Side-chain changes in a minibinder against Archaeoglobus fulgidus AF_2251

The starting design is a 68-residue minibinder that lays its second helix and its N-terminal loop against protein AF_2251 from Archaeoglobus fulgidus. Nothing here is measured: every structure and every effect on binding is a prediction.

Target sequence: MEFIIISVGNEILSGDITNTNAAYMAKKLTRAGHKVKKIITIPDDVNIIAEEVRKASKEADFVLVTGGLGATHDDVTAEGIARAFNRKLVISKEVYEWLSKLSKNEEAVRKISSVPEGSEIVWNDVGAAPAFIVENVAVMPGVPAEMENTFEKILERFEKGEYHEEVVKVNGFEVKIVDKLNQVVRDNPDVEIGSYPKPGYVMVKFSGRDKEKVKKAVKQFEELLNDKR

Starting binder sequence: SFNANKFDVDDPAALDGLTLDEAERFAPFYLRAVATLNGVPVNGTSDGFDDREKRILAHIEARIAALQ

The two are predicted to dock like this:
């Protein structure tokens, strides 16, 4: 499946917080045999969230949104999602009844219990705000432990694909291997091939859904590396 | 698997019935959940909690101590 990841947060855009959530999800999705088409970061703004989610929902098989589910006035993601799909925000009775046991702050309980009409609730075992799913969009809390808890439950909904990866370390500069890499890329269209310069070597990563195709690409590249011409 | 939403924090018997594993998972959940609901930083402290919330947290922490 193809995914788009949307991180919501002014604090991410300002650089006050590193976007570790997007990296976590992208790694998990890739290792489960899916593709992350793009990752975007957007501000805590209802209209921007609605526009970007609407676009992403049409461009990918599924969209993963994190952040903006807290109790403060800057937490506007649920409203943005509701607007993206022309749905009302409604109080989930089951979420409201649960959160009311934890806290008597009625305004906060009502706000965090408010989801787009018709949403499926994904319970958060780490913090207050549940995740929710509407259309092809899942929305998760921004606190890393809470995001990870709800994301792992959401990830279980998707069929696992195969993922195979092999790494070749090449001493020297990538420029020395460019023609050999380009040949292997052309000859192996079903294998993802990336080069990553490191101190003193280049790491060449081969990945794909078919183990034998990955092995074939690696073997071809290793043979070209041994070719002194 | 741990399910935070099955515990009634207003029922002392429910809190007294927690196993060590459940209590050790529920305490950090309660801290984070109440911090979010109070609109304060999620930092593992009870800063900004009201008296009821502090009492519930103290009960869970006492339960952990008794089970160790």
């Amino acid at each position: 499946m193809e995914f788009i990841i949307i991180s919501v947060g002014n604090e991410i855009l300002s650089g006050d917080i590193t976007n570790t959530n997007a990296a976590y999800m992208a790694k998990k999705l890739t290792r489960a045999g899916h593709k992350v088409k793009k990752i975007i970061t957007i501000p805590d703004d209802v209209n921007i969230i609605a526009e970007e989610v609407r676009k992403a929902s049409k461009e990918a098989d599924f969209v993963l949104v994190t952040g903006g589910l807290g109790a403060t006035h800057d937490d506007v993601t649920a409203e943005g999602i509701a607007r993206a799909f022309n749905r009302k925000l409604v109080i989930s009775k089951e979420v409201y009844e649960w959160l009311s046991k934890l806290s008597k702050n009625e305004e906060a309980v009502r706000k965090i219990s408010s989801v787009p009409e018709g949403s499926e609730i994904v319970w958060n075992d780490v913090g207050a705000a549940p995740a929710f799913i509407v259309e092809n969009v899942a929305v998760m809390p921004g606190v890393p432990a809470e995001m990870e808890n709800t994301f792992e439950k959401i990830l279980e909904r998707f069929e696992k694909g195969e993922y195979h990866e092999e790494v070749v370390k090449v001493n020297g500069f990538e420029v020395k291997i460019v023609d050999k890499l380009n040949q292997v890329v052309r000859d192996n269209p079903d294998v993802e091939i990336g080069s990553y310069p490191k101190p003193g070597y280049v790491m060449v990563k081969f990945s794909g859904r078919d183990k034998e195709k990955v092995k074939k690409a690696v073997k071809q590249f290793e043979e070209l590396l041994n070719d002194k011409r | 698997s741990f399910n935070a939403n099955k515990f009634d924090v207003d029922d002392p018997a429910a809190l007294d019935g927690l196993t060590l594993d459940e209590a050790e998972r529920f305490a950090p959940f309660y801290l984070r959940a109440v911090a979010t609901l109070n609109g304060v930083p999620v930092n593992g402290t009870s800063d900004g909690f009201d008296d009821r919330e502090k009492r519930i947290l103290a009960h869970i922490e006492a339960r952990i101590a008794a089970l160790q």

On binder helix 2, Phe29 spans target Trp98, Leu102 and the loop from Asp125 to Gly127. Binder Ala33 and Thr36 lie against target Ala128, and binder Leu37 sits among target Leu99, Leu102, Ala108, Val109 and Ile112. The binder's N-terminal loop reaches target Trp123 and Asp125, while its Arg52, on helix 3, hydrogen bonds to the target backbone at Lys101 and Leu102. Each step alters the running best, which is initially this design.

In step 1, P28F is evaluated for its effect on binding, and the predicted call is unfavorable. Pro28 on binder helix 2 only grazes target Val126, whereas the phenylalanine rests against Val126 and Ala145. Binder Arg32 loses its own contact with Val126, and the N-terminal loop loses some packing, so the ring may displace more than it adds. Proline is retained.

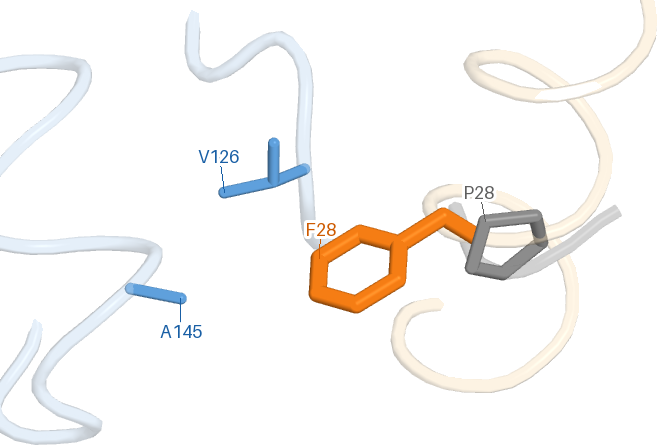
P28F beside target Val126 and Ala145, with the old side chain in gray, the new one in orange and target residues in blue. Throughout, dashed lines are the polar contacts of just the one model drawn; the text goes by what most predictions agree on, which may be fewer bonds.

In step 2, N5Y appears to be neutral for modelled binding. Asn5 in the binder loop lies against target Trp98 and Trp123. Tyrosine keeps Trp98 and trades Trp123 for target Asp125, to whose backbone it hydrogen bonds. The exchange seems to be an even one, and it is not adopted.

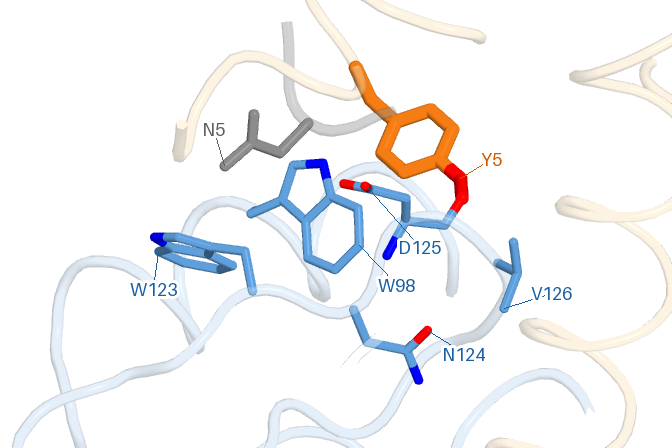
N5Y with target Trp98 and the stretch from Trp123 to Val126.

Step 3 makes the changes N5P/A65G, and the computed verdict is neutral for binding. Proline contacts target Trp98 and Lys101, while binder Asn3 takes over the contact with target Trp123. Position 65 on binder helix 3 has no lasting contact as either residue. The loop appears able to redistribute its contacts, and the running best stands.

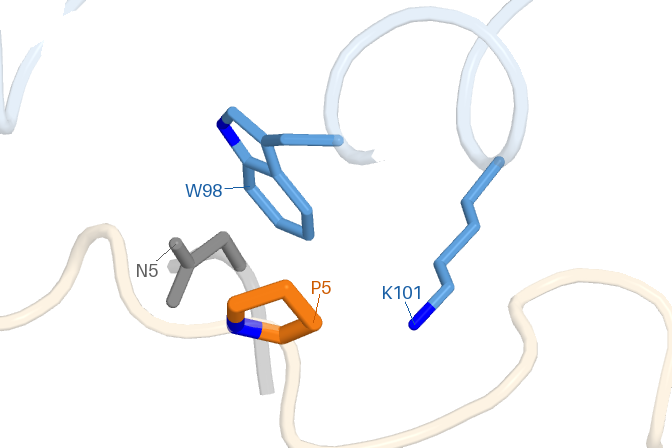
N5P near target Trp98 and Lys101, with the old binder overlaid on the new pose.

In step 4, A33I is expected to make the binder inferior to the running best. Ala33 on helix 2 lies against target Gly127 and Ala128. Isoleucine keeps both and adds target Leu102, but binder Phe29 and Asn5 come off target Trp98. A branched side chain probably props the helix away from a surface that a methyl group fits closely. Alanine stays.

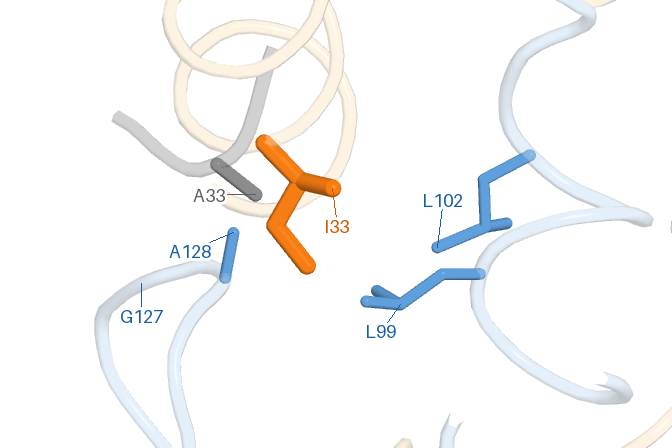
A33I among target Leu99, Leu102, Gly127 and Ala128.

In step 5, D8Q is predicted to be an affinity-enhancing change. Asp8 in the binder loop makes only marginal contact with target Lys101, whereas glutamine hydrogen bonds to it, perhaps because its longer side chain reaches more easily. Binder Asp10 also settles against that lysine, and binder Glu53 against target Ser103. This variant becomes the running best.

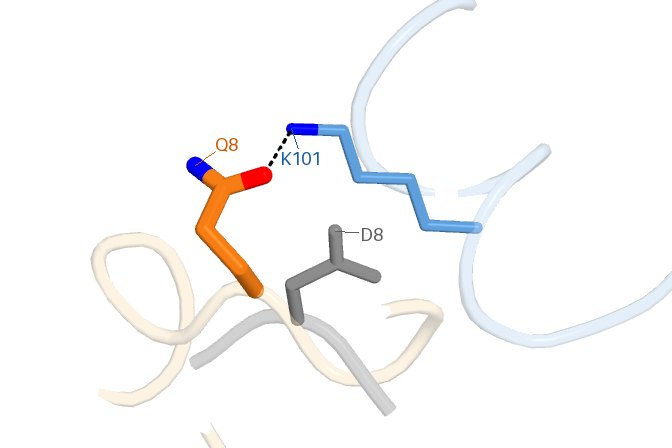
D8Q beside target Lys101.

In step 6, F2N/N38T is predicted to make the binder stick much less tightly. Binder Phe2 gives up a glancing contact with target Asp125. On helix 2, Asn38 brushes target Ser103 and Asn105, and threonine brushes only the latter. The larger difference is a shift of the binder loop, in which Ala4 loses its backbone hydrogen bond to target Asp125 and Asn5 leaves both tryptophans. Neither change can be blamed separately, and both are dropped.

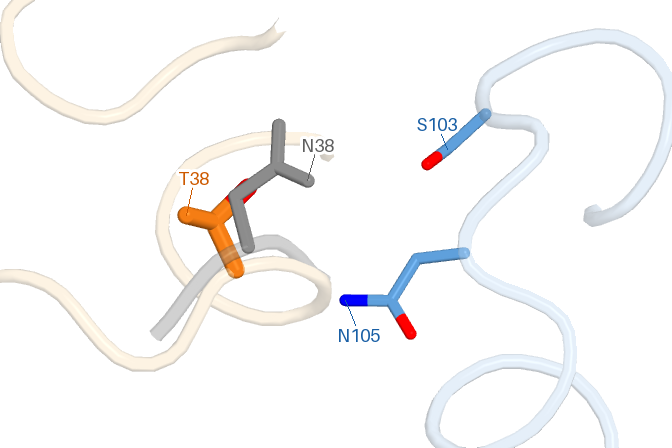
N38T with target Ser103 and Asn105.

Step 7 evaluates N5L, and the predicted call is neutral. Leucine holds neither target Trp98 nor Trp123, and the backbone hydrogen bond of binder Ala4 is lost. In apparent compensation, binder Phe2 moves onto Trp98 and binder Ser1 bonds to target Asp125. The asparagine's contacts thus look replaceable, although the running best keeps it.

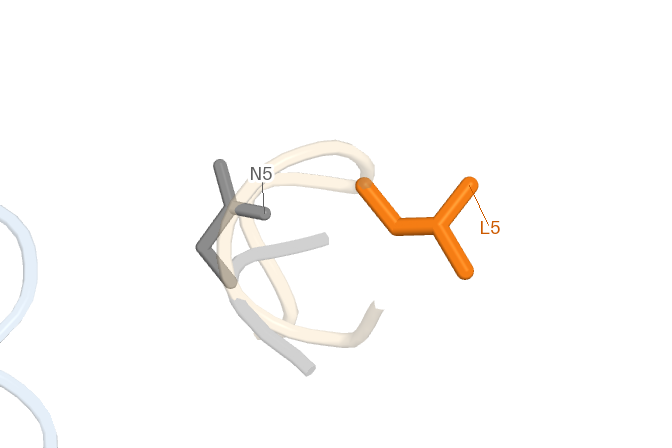
N5L with the old binder overlaid on the new pose and no target residue near enough to draw.

In step 8, A4G appears to compromise modelled binding. Binder Ala4 both rests on target Asp125 and bonds to it through the backbone. Glycine merely skims target Trp98 and Trp123, and binder Asn5 loses its hold on them. Since glycine has the same backbone groups, the likely cause is added flexibility or the missing methyl group. The change is discarded.

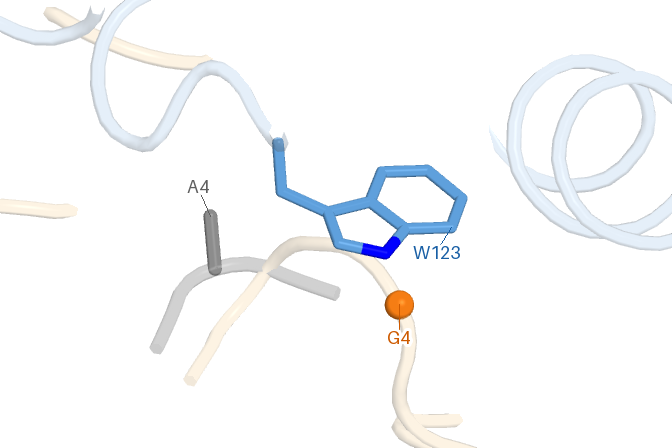
A4G near target Trp123, with the old binder overlaid on the new pose.

Step 9 introduces Q8Y/E53Y, and the computed verdict is strongly destabilizing for binding. Binder Tyr8 lies against target Lys101 without the glutamine's hydrogen bond. On helix 3, Tyr53 keeps the glutamate's hydrogen bond to target Ser103 but not its packing. Binder Val9 and Asp10 also leave Lys101. Large rings may fit this polar edge poorly, though the two effects cannot be separated, and neither change is kept.

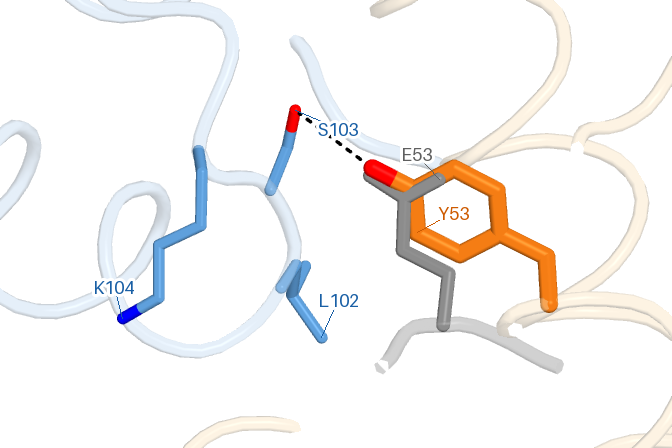
E53Y beside target Leu102, Ser103 and Lys104.

In step 10, F2N/N5D is expected to leave the binder inferior to the running best. Neither new loop residue holds a contact, where Phe2 had skimmed target Asp125 and Asn5 had met both tryptophans. Binder Val9 also comes away from target Lys101 and Leu102. F2N is shared with step 6, which casts suspicion on it, but it is not tested alone. The running best is unchanged.

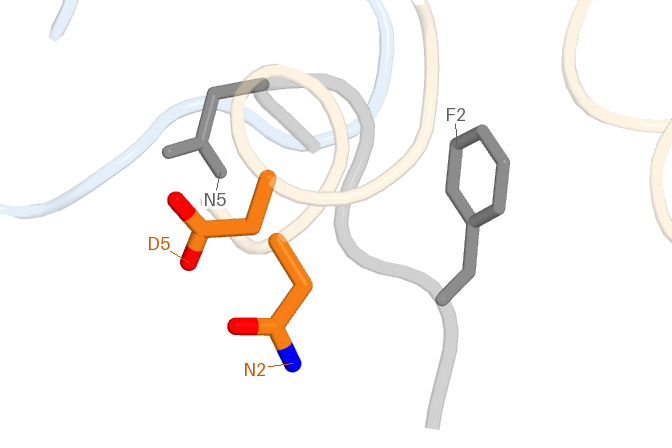
F2N/N5D with the old binder overlaid on the new pose and no target residue near enough to draw.

In step 11, A33L is predicted to be an affinity-reducing change. Leucine keeps target Ala128 and reaches Leu102, but gives up Gly127, and several contacts of the binder loop are lost. Together with the isoleucine result, this suggests that the site has little room for bulk, however it is branched. Ala33 is retained.

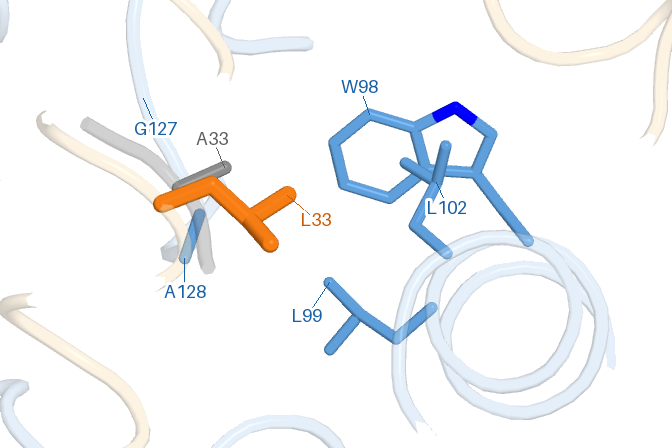
A33L among target Trp98, Leu99, Leu102, Gly127 and Ala128.

In step 12, N3Q/Q8D is predicted to make the binder stick more tightly. The restored Asp8 now forms a salt bridge with target Lys101 in place of the glutamine's hydrogen bond, and binder Asn38 gains a hydrogen bond to target Ser103 as binder Glu53 loses one. The variant differs from the start only by N3Q, which points to that change. Yet residue 3 only grazes target Asp125 before and after, so its own contacts do not explain the gain. Both changes are carried forward.

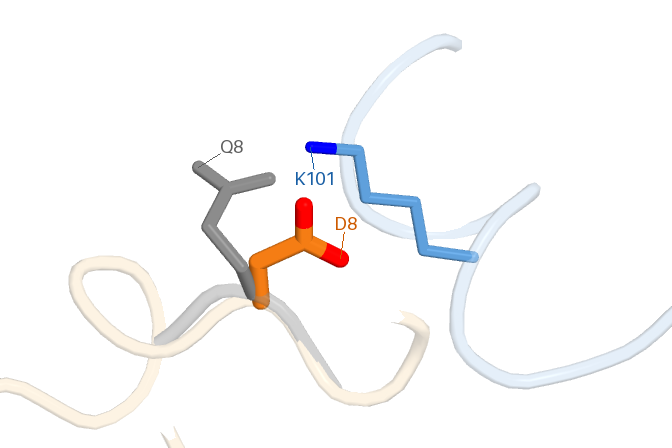
Q8D beside target Lys101.

Step 13 evaluates V34I, and the predicted call is unfavorable. Both side chains on binder helix 2 contact target Leu102. Some contacts are gained elsewhere, but binder Asp8 loses its salt bridge and binder Phe26 leaves target Trp98. The extra carbon finds no new partner and may nudge its neighbors out of place. Valine stays.

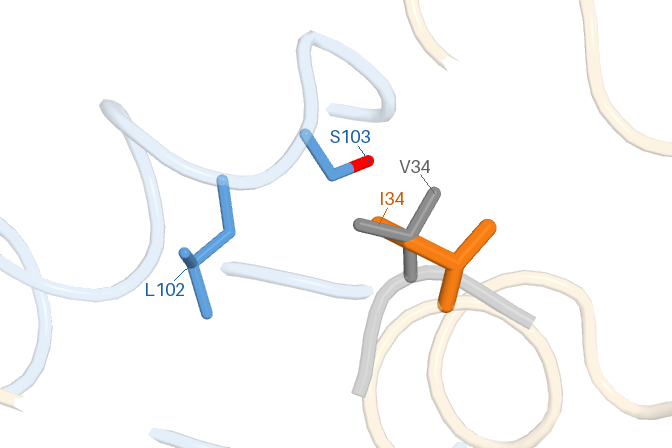
V34I with target Leu102 and Ser103.

In step 14, E53Q appears to boost modelled binding. Glu53 on binder helix 3 lies loosely near target Leu102, Ser103 and Lys104, whereas glutamine hydrogen bonds to the backbone of Leu102. An amide can donate a hydrogen bond to a backbone carbonyl and a carboxylate cannot, which plausibly explains the gain at almost no change in size. This variant becomes the running best.

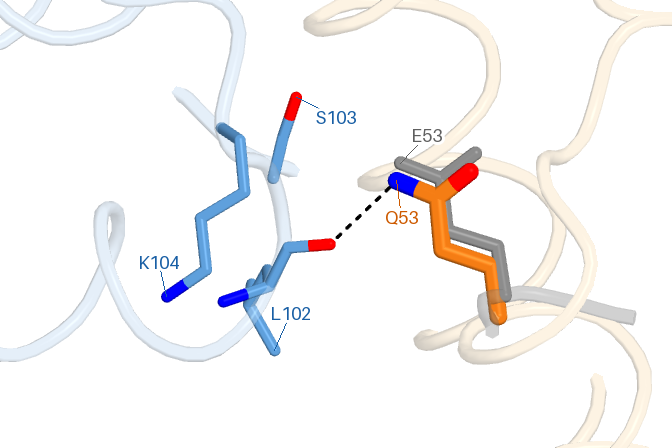
E53Q beside target Leu102, Ser103 and Lys104.

Step 15 makes the changes Q3S/Q53E, and the computed verdict is destabilizing for binding. Serine at binder position 3 is as loosely placed against target Asp125 as glutamine was, while glutamate at 53 forfeits the bond to the target Leu102 backbone. The result agrees with step 14, although a contribution from serine cannot be excluded. Both glutamines are retained.

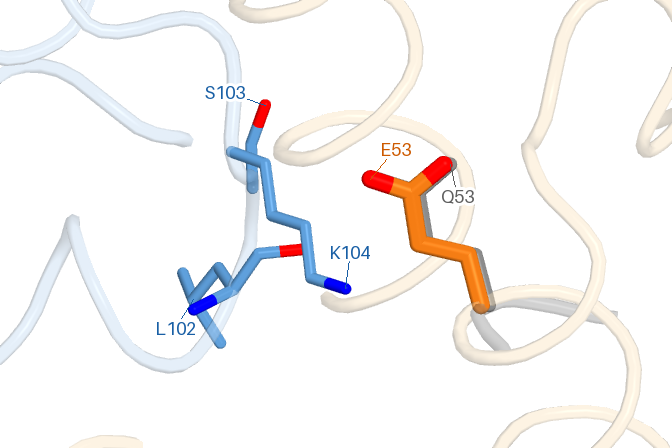
Q53E beside target Leu102, Ser103 and Lys104.

In step 16, P28A is expected to leave the binder on par with the running best. Alanine, like proline, hardly reaches target Val126, and some packing by binder Val9 and Arg32 is lost without evident cost. Set beside step 1, this suggests that the position needs a small residue more than it needs proline. The change is not adopted.

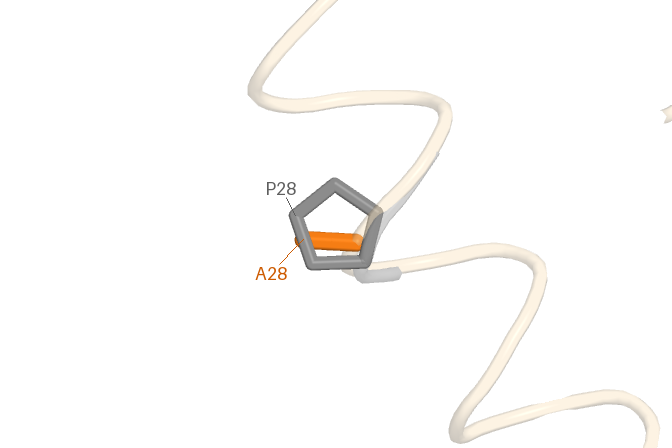
P28A, with no target residue near enough to draw.

In step 17, T36M/R52W is predicted to be affinity-neutral. Methionine on binder helix 2 exchanges the threonine's contact with target Ala128 for Gly70 and Ile112. Tryptophan on helix 3 makes no lasting contact, which removes both the arginine's bond to the target Lys101 backbone and its positive charge near target Lys104. Gains and losses may cancel, and the running best stands.

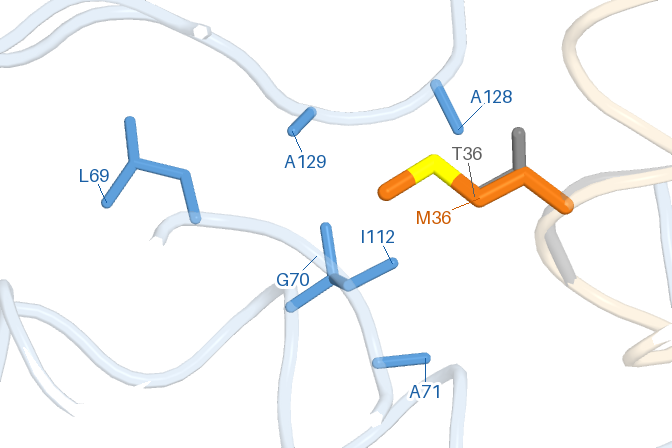
T36M among target Leu69, Gly70, Ala71, Ile112, Ala128 and Ala129.

In step 18, Q53R is predicted to make the binder stick far less tightly. The glutamine had bonded to the target Leu102 backbone, but the arginine variant cannot be placed reliably, so its contacts are unknown. A long cationic side chain near target Lys104 is a possible cause, though only a conjecture. Gln53 stays.

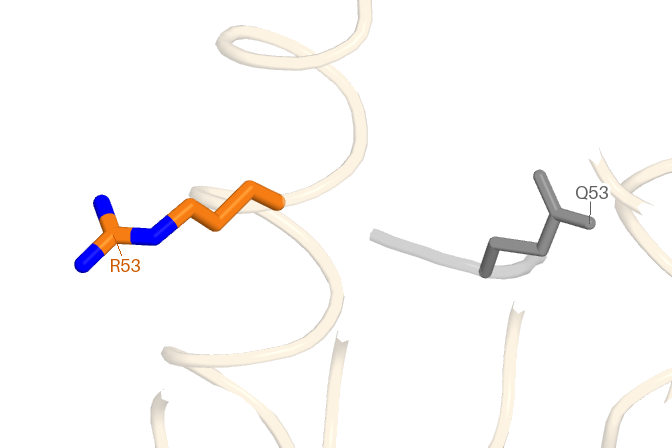
Q53R with the old binder overlaid on the new pose and no target residue near enough to draw.

Step 19 evaluates R32H, and the predicted call is neutral. Arg32 on binder helix 2 lies along target Val126 and Gly127 and forms a salt bridge with Glu146. Histidine loses Val126 but keeps Gly127 and hydrogen bonds to Glu146, so a polar partner may be enough for this carboxylate. The arginine is kept.

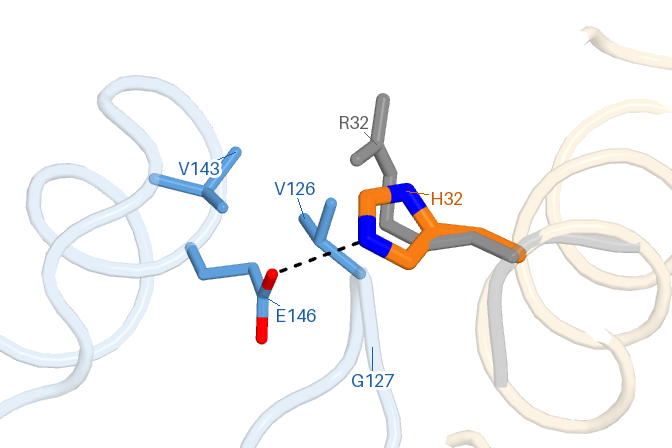
R32H with target Val126, Gly127, Val143 and Glu146.

The best design overall is that of step 14, which carries N3Q/E53Q relative to the start. It is predicted to bind far better than the starting design, and its interface is modelled with confidence.

Final binder sequence: SFQANKFDVDDPAALDGLTLDEAERFAPFYLRAVATLNGVPVNGTSDGFDDRQKRILAHIEARIAALQ

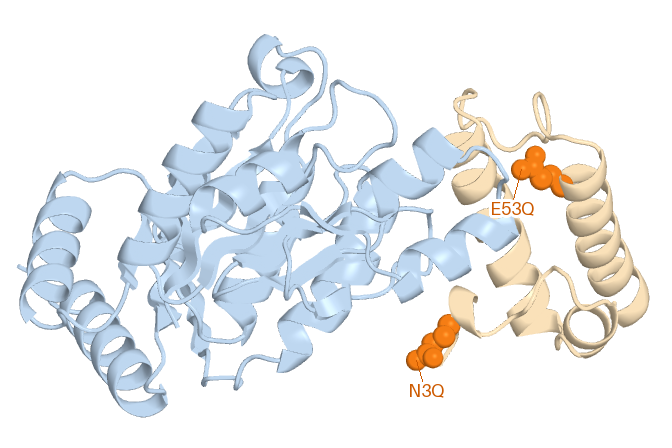
The whole final complex, with the target in pale blue, the binder in pale orange and the side chains changed by N3Q/E53Q as orange spheres.

The predictions favor a binder whose helix 2 covers the target's hydrophobic patch around Trp98 and Leu102. Binder Phe29 and Leu37 make the broadest contacts there, although neither is varied. Around them the helix does best with compact side chains: alanine at 33, valine at 34, and proline or alanine at 28. At the polar rim, the favored binder has glutamine at 53 to bond with the target Leu102 backbone, arginine or histidine at 32 for target Glu146, and aspartate or glutamine at 8 for target Lys101, depending on the rest of the loop. In that loop the predictions favor Gln3 and Ala4, and tentatively Phe2, while position 5 accepts quite different residues. They disfavor added bulk at binder positions 28, 33 and 34, glycine at 4, a charged residue at 53, especially arginine, and paired tyrosines at 8 and 53.